# Side-chain swaps in a minibinder against ThiS

The target is ThiS, a small bacterial sulfur carrier protein involved in thiamine biosynthesis.

Target sequence: MMTANNGETTGHYPTTTVNGEPYDPSGNETILDLVSARIGKTLRADGRTVDGSPLGIAVAINGAVIRRAQWAATPVRGVIDVVTAVQGG

Its binding site centres on strands bearing Ala58, Ala60, Asp81 and Val83. Around them lie Asn19, the Leu55 to Ile57 loop, Val65, the basic pair Arg67 and Arg68, and the tail beginning at Thr84.

The starting design, a 66-residue minibinder: SPSALAGASPAQTDRYARTVLEAIRMGEPIEKELISEALRHYDELYRRGLGSERILERLRRAYAAA

Predicted complex (target, then binder):
Amino acid sequence: MMTANNGETTGHYPTTTVNGEPYDPSGNETILDLVSARIGKTLRADGRTVDGSPLGIAVAINGAVIRRAQWAATPVRGVIDVVTAVQGG
Amino acid sequence: SPSALAGASPAQTDRYARTVLEAIRMGEPIEKELISEALRHYDELYRRGLGSERILERLRRAYAAA
């Protein structure tokens, strides 16, 4: 039972945001899944596109950049910034 | 026309730029297109009298080195 005296602390609150907006990740969603869905492309486990095309995206969680090779092992949690050069309209 | 930061606040543009620069500092392979996008938006921010000349200069250096 998570308890803080007088309710001052409710424990670790798991608010996840993506680019400043609240985000509710599915089950075991990873950064790889998040990026894949946002760009509409299937990605390899190492974060590269299937067809070899360049991927102009950087991802940071709580201000710390997550290497592309680590996306598949990184859960969607925390303050997430997805920086992309593409995908207008 | 605008892509990644269309409608972004000055703060979001600043965070975008700083995230790109941090990725470069960490040695993450960052594609020149991502640096170009950050630079384009930050340059626009700076022209509006916002933003930091230091960050703009760092972005320019990163672009030239990429």

The binder's first helix lies against target Ala60, Val65, Asp81 and Val83, the following loop meets the arginines, and the second helix reaches the tail. All structures and binding effects described here are computed estimates that await experimental confirmation. Each trial is compared with the working design, the best variant up to that point.

## Trial 1: glutamate 28 to arginine

Swapping glutamate 28 to arginine is predicted to make the design bind far worse. Glu28, in the binder's connecting loop, forms a salt bridge with target Arg67 and a hydrogen bond to the Arg68 backbone. The variant cannot be placed reliably, probably because its new positive charge faces these arginines.

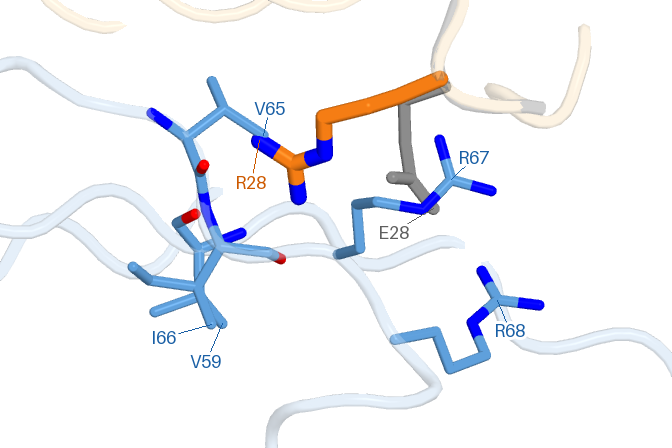
Glutamate 28 (gray) to arginine (orange), overlaid on the earlier pose, with target Val65, Arg67 and Arg68 in blue. In every panel, a dashed line is a polar contact in that particular model; the description keeps to bonds found in a majority of the models.

## Trial 2: glutamate 22 to tryptophan

With glutamate 22 changed to tryptophan, the binder is expected to engage ThiS much less readily. Glu22, in the first helix, rests against target Val65, whereas the variant has no dependable binding geometry. The bulky indole may not fit at this edge.

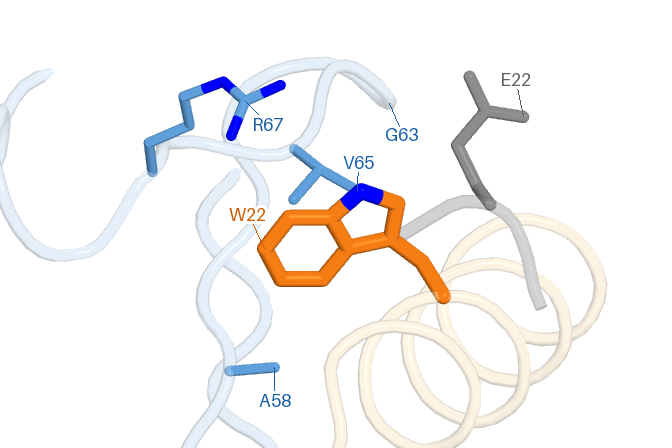
Glutamate 22 to tryptophan, with target Gly63, Val65 and Arg67.

## Trial 3: glutamate 28 to arginine and leucine 34 to asparagine

Given glutamate 28 to arginine and leucine 34 to asparagine, predicted binding falls far short of the working design's. Leu34, in the binder's second helix, sits against target Val83 and Thr84, but no trustworthy complex emerges after the swaps. Arg28 alone already has that effect, so the contribution of Asn34 is unknown.

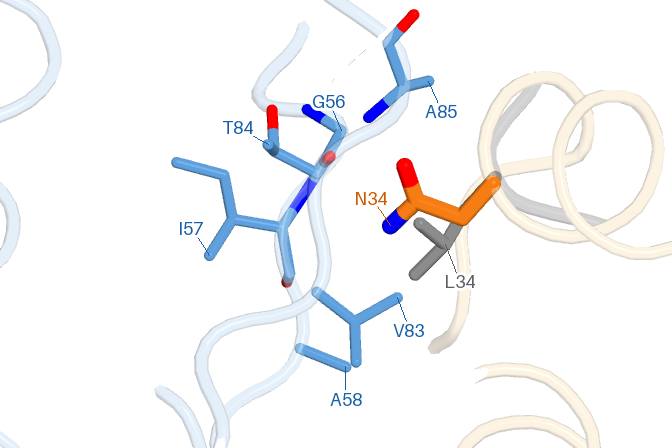
Leucine 34 to asparagine, overlaid on the earlier pose, with target Val83, Thr84 and Ala85.

## Trial 4: glutamate 33 to phenylalanine

For the glutamate 33 to phenylalanine variant, we would expect much stronger binding. Both side chains, in the second helix, only graze target Ala85, so direct contact explains little. Elsewhere, binder Val20 now meets target Val83, and the backbones of binder Pro29 and Glu31 gain hydrogen bonds to target Arg68 and Gly56, respectively. Replacing the charge with a nonpolar ring may help the neighbouring loop settle. Phe33 is carried forward.

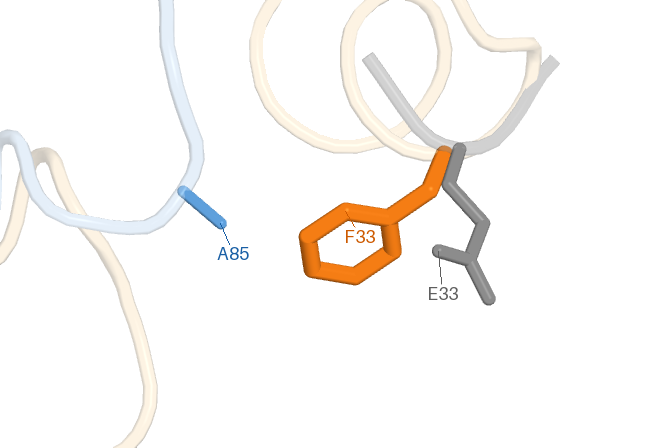
Glutamate 33 to phenylalanine beside target Ala85, with the old binder overlaid on the new pose.

## Trial 5: alanine 23 to arginine

Swapping alanine 23 to arginine makes modelled binding far worse. Ala23, in the first helix, lightly touches target Ala58 and Val65, and with arginine there the binder's position becomes uncertain. This nonpolar spot probably has no room for a long, charged side chain.

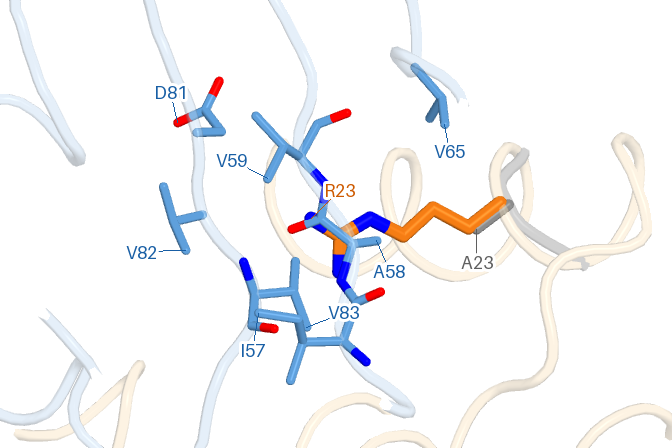
Alanine 23 to arginine, overlaid on the earlier pose, with target Ala58, Val65 and Val83.

## Trial 6: alanine 6 to glutamate and serine 36 to alanine

After alanine 6 to glutamate and serine 36 to alanine, the design is predicted to bind much less readily. Neither position, in the N-terminal loop and second helix respectively, holds a steady target contact before or after. Binder Glu31 loses its backbone hydrogen bond to target Gly56 and gains contact with Pro54. This suggests a shifted loop, but the contacts do not explain so large a loss or assign it to either swap.

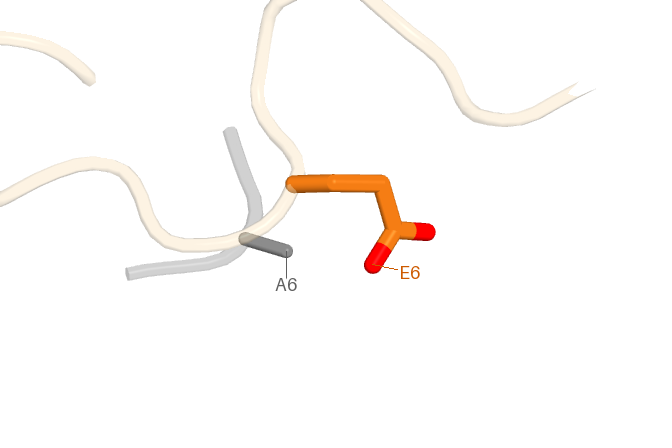
Alanine 6 to glutamate, with no target residue near enough to draw.

## Trial 7: isoleucine 30 to arginine

Given isoleucine 30 to arginine, the variant is expected to fall well below the working design in binding. Ile30, in the connecting loop, brushes target Gly56, Ala58 and Val83, while the variant finds no reliable placement. Burying a charge against this nonpolar surface is a likely cost.

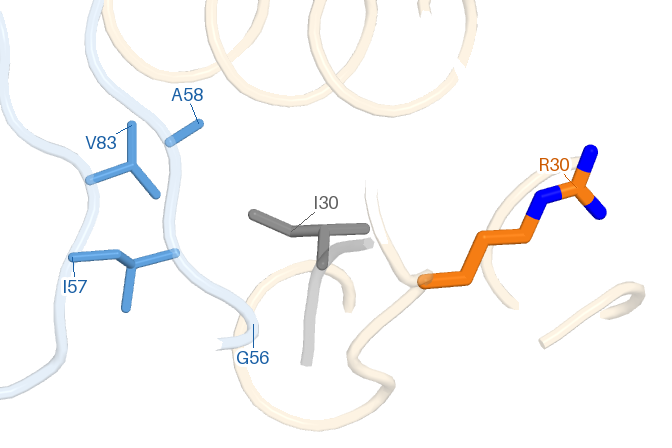
Isoleucine 30 to arginine, overlaid on the earlier pose, with target Gly56, Ile57, Ala58 and Val83.

## Trial 8: alanine 4 to histidine

For alanine 4 to histidine, we would expect binding on par with the working design's. Ala4, in the N-terminal loop, scarcely reaches target Thr84, whereas histidine hydrogen bonds to its backbone. The new bond may merely replace one with water, and Ala4 stays.

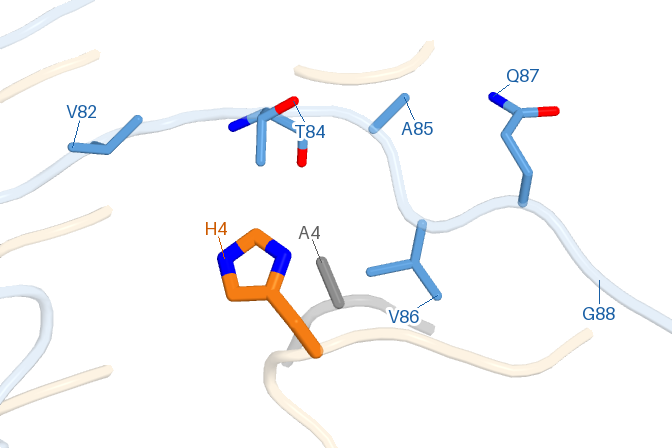
Alanine 4 to histidine, with target Thr84, Ala85 and Val86.

## Trial 9: glutamate 22 to asparagine and leucine 34 to phenylalanine

Together, glutamate 22 to asparagine and leucine 34 to phenylalanine make predicted binding far worse. Where Glu22 leans on target Val65, Asn22 only skims Gly63 and Val65. Phe34 keeps leucine's contacts with target Ile57 and Val83 to Ala85 and adds Gly56, while binder Ile30 settles against target Val83. The lost charge or crowding by the ring could outweigh this extra packing, but the two cannot be separated.

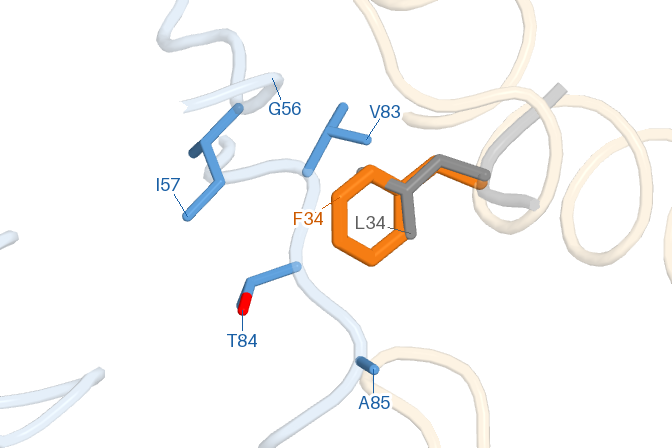
Leucine 34 to phenylalanine, with target Gly56, Ile57 and Val83 to Ala85.

## Trial 10: leucine 5 to phenylalanine and alanine 6 to glutamate

With leucine 5 to phenylalanine and alanine 6 to glutamate, the design is predicted to bind more readily. Leu5 has no lasting target contact, but Phe5 lies against target Val83, while position 6 remains out of contact. Binder Ser3 now meets target Ala85, and binder Ala4 touches Val83 and pairs its backbone with that of Thr84. Binder Arg15 and Leu34 lose their packing against target Asp81 and Ile57, respectively. The ring plausibly anchors the N-terminal loop, although neither swap is tested alone. Both enter the working design.

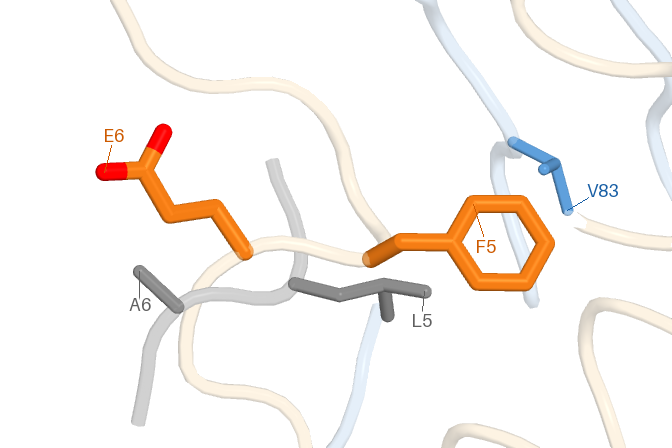
Leucine 5 to phenylalanine and alanine 6 to glutamate, with target Val83.

## Trial 11: glutamate 31 to leucine

Given glutamate 31 to leucine, the variant is expected to match the working design in binding. Glu31, in the connecting loop, touches target Gly56 and Ala85 and shares a backbone hydrogen bond with Gly56. Leucine lacks that bond and rests on Pro54 and Gly56, which may compensate. The swap is not kept.

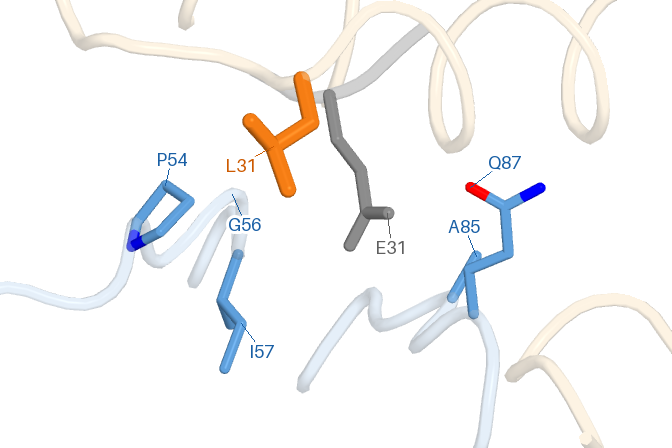
Glutamate 31 to leucine, with target Pro54, Gly56 and Ala85.

## Trial 12: proline 29 to leucine and phenylalanine 33 to methionine

For proline 29 to leucine with phenylalanine 33 to methionine, we would expect about the same binding. Pro29 lies against target Arg68 and bonds to it through its backbone, whereas leucine only brushes Arg68 and Leu55 to Ile57. Binder Thr19 also loses contact with target Ala58. Met33 covers target Ala85, as Phe33 by now does, suggesting that this position need not be aromatic. Neither swap is retained.

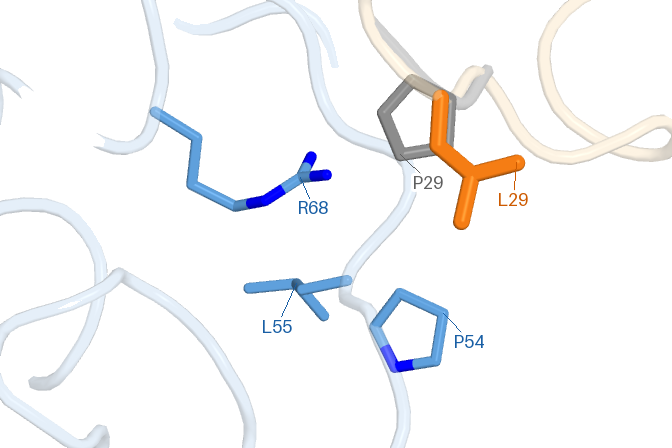
Proline 29 to leucine, with target Pro54, Leu55 and Arg68.

## Trial 13: serine 1 to histidine

Swapping serine 1 to histidine makes no appreciable difference to computed binding. The terminal serine grazes target Val86 to Gly88, while histidine reaches Ile39, and binder Arg15 regains its packing against target Asp81. These contacts appear to add little, and Ser1 remains.

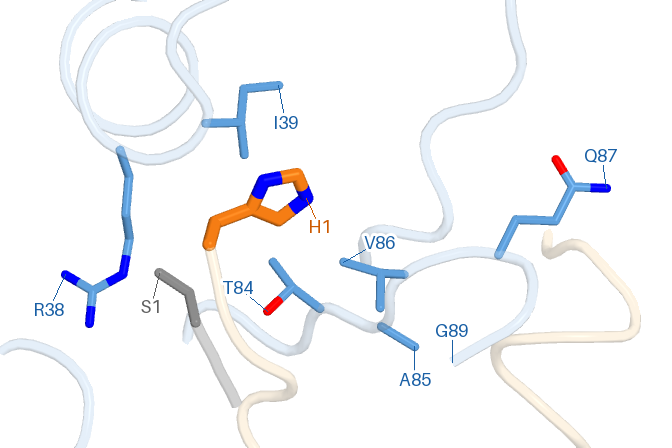
Serine 1 to histidine, with target Ile39, Val86 and Gln87.

## Trial 14: leucine 34 to glutamine

With leucine 34 changed to glutamine, the binder is expected to engage ThiS far less readily. Leucine covers target Val83 to Ala85, whereas glutamine touches Gly56 and Val83 and hydrogen bonds to the Gly56 and Thr84 backbones. Binder Arg15 again lies against target Asp81, but binder Ser3 and Ala4 lose their hold on target Val83 to Ala85. The new polar bonds apparently cannot repay the lost nonpolar cover and the loosened N-terminal loop.

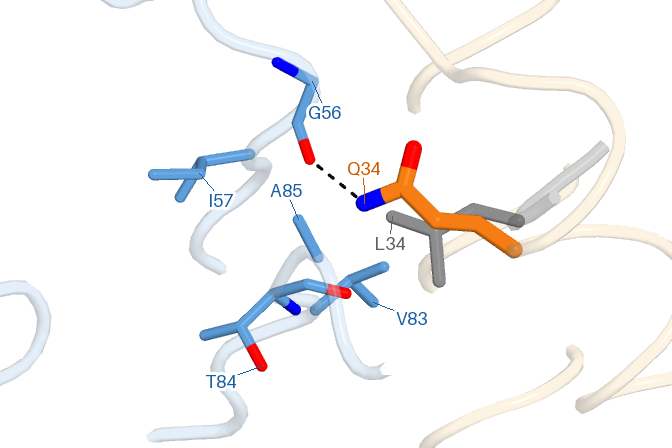
Leucine 34 to glutamine, with target Gly56 and Val83 to Ala85.

## Trial 15: tyrosine 16 to isoleucine and glutamate 22 to asparagine

Given tyrosine 16 to isoleucine and glutamate 22 to asparagine, predicted binding drops far below the working design's. Tyr16, in the first helix, spans target Asn19, Asp81 and Val83, but the shorter isoleucine reaches only Val83. Position 22 stays in faint contact with target Val65, now also brushing Gly63. Binder Ser3 and Thr19 lose target Ala85 and Ala58, respectively, although Arg15 regains packing against Asp81. The missing ring may matter, but Asn22 also appears in trial 9 and could share the responsibility.

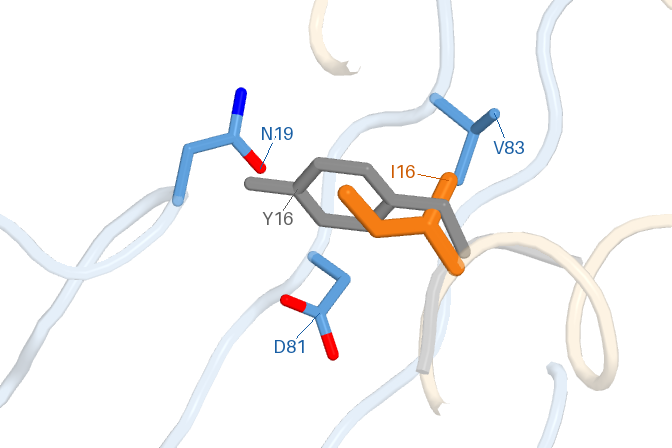
Tyrosine 16 to isoleucine, with target Asn19, Asp81 and Val83.

## Trial 16: serine 1 to valine and serine 3 to phenylalanine

For serine 1 to valine with serine 3 to phenylalanine, we would expect weaker binding. Val1 meets target Ile39 instead of grazing the tail, and Phe3 adds target Val86 to serine's contact with Ala85. Binder Leu34 gains target Gly56 and Ile57, and Arg15 gains packing against Asp81, while binder Thr19 loses target Ala58. These changes, mostly gains, do not explain the decline.

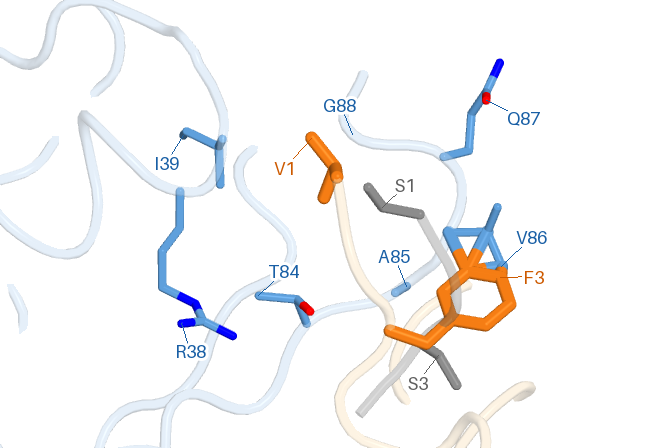
Serine 1 to valine and serine 3 to phenylalanine, with target Ile39, Ala85 and Val86.

## Trial 17: glutamate 31 to lysine

Swapping glutamate 31 to lysine leaves modelled binding essentially unchanged. Lysine keeps the contact and backbone hydrogen bond with target Gly56 but gives up Ala85. Binder Leu34 gains target Ile57, and binder Thr19 loses target Ala58. Charge seems unimportant at position 31, and glutamate stays.

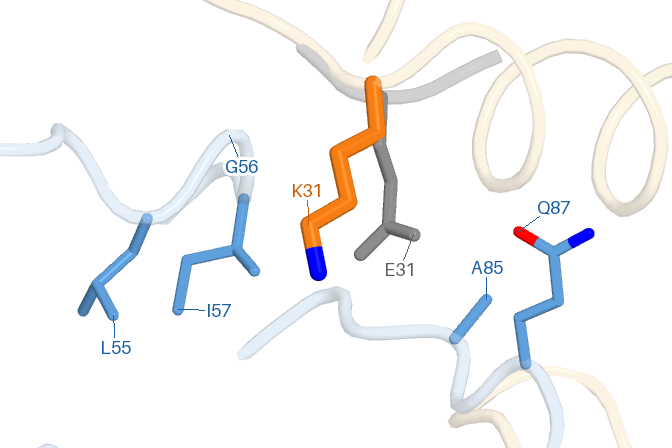
Glutamate 31 to lysine, with target Gly56, Ile57 and Ala85.

## Trial 18: leucine 34 to valine

After leucine 34 to valine, the design is predicted to bind much as before. Of target Val83 to Ala85, the smaller side chain retains only Ala85. New hydrogen bonds, from the binder's Pro2 backbone to target Thr84 and from binder Glu31 to the target's Gly56 backbone, may offset this. Valine also preserves the position's aliphatic character, but it is not adopted.

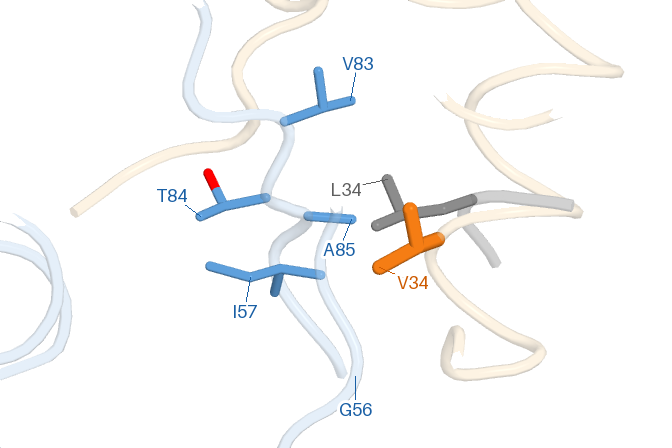
Leucine 34 to valine, with target Val83, Thr84 and Ala85.

## The resulting design and what ThiS asks of a binder

The best design overall comes from trial 10. It carries glutamate 33 to phenylalanine, leucine 5 to phenylalanine and alanine 6 to glutamate, and is predicted to bind far better than the start, with a confidently modelled interface.

Final sequence: SPSAFEGASPAQTDRYARTVLEAIRMGEPIEKFLISEALRHYDELYRRGLGSERILERLRRAYAAA

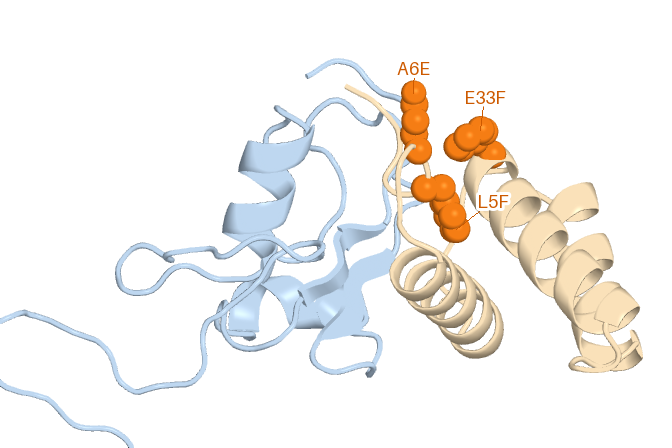
The final complex, with ThiS pale blue, the binder pale orange and the changed side chains Phe5, Glu6 and Phe33 as orange spheres.

The predictions favor nonpolar cover over target Ala58, Val83 and Ala85, supplied by binder Phe5, Tyr16, Thr19, Ile30, Phe33 and Leu34. They prefer a hydrophobic residue to glutamate at binder position 33, an aliphatic one such as leucine or valine at 34, and probably a small one at 23. Aromatic rings at 5 and 16 look useful, although that evidence comes from paired swaps.

Around this core, the models favor an acidic residue at binder position 28, facing target Arg67 and Arg68, and keeping glutamate at 22. Binder Gln12 and Arg15 bond to target Asn19 and Asp81 but are never varied. The backbones of binder Ala4, Pro29 and Glu31 bond to target Thr84, Arg68 and Gly56, and these positions tolerate the replacements tried.

The predictions argue against arginine at binder positions 23, 28 and 30, tryptophan at 22, glutamine at 34, and the combination of valine at 1 with phenylalanine at 3. They favor preserving the nonpolar core and its matched charges over adding contacts at the rim.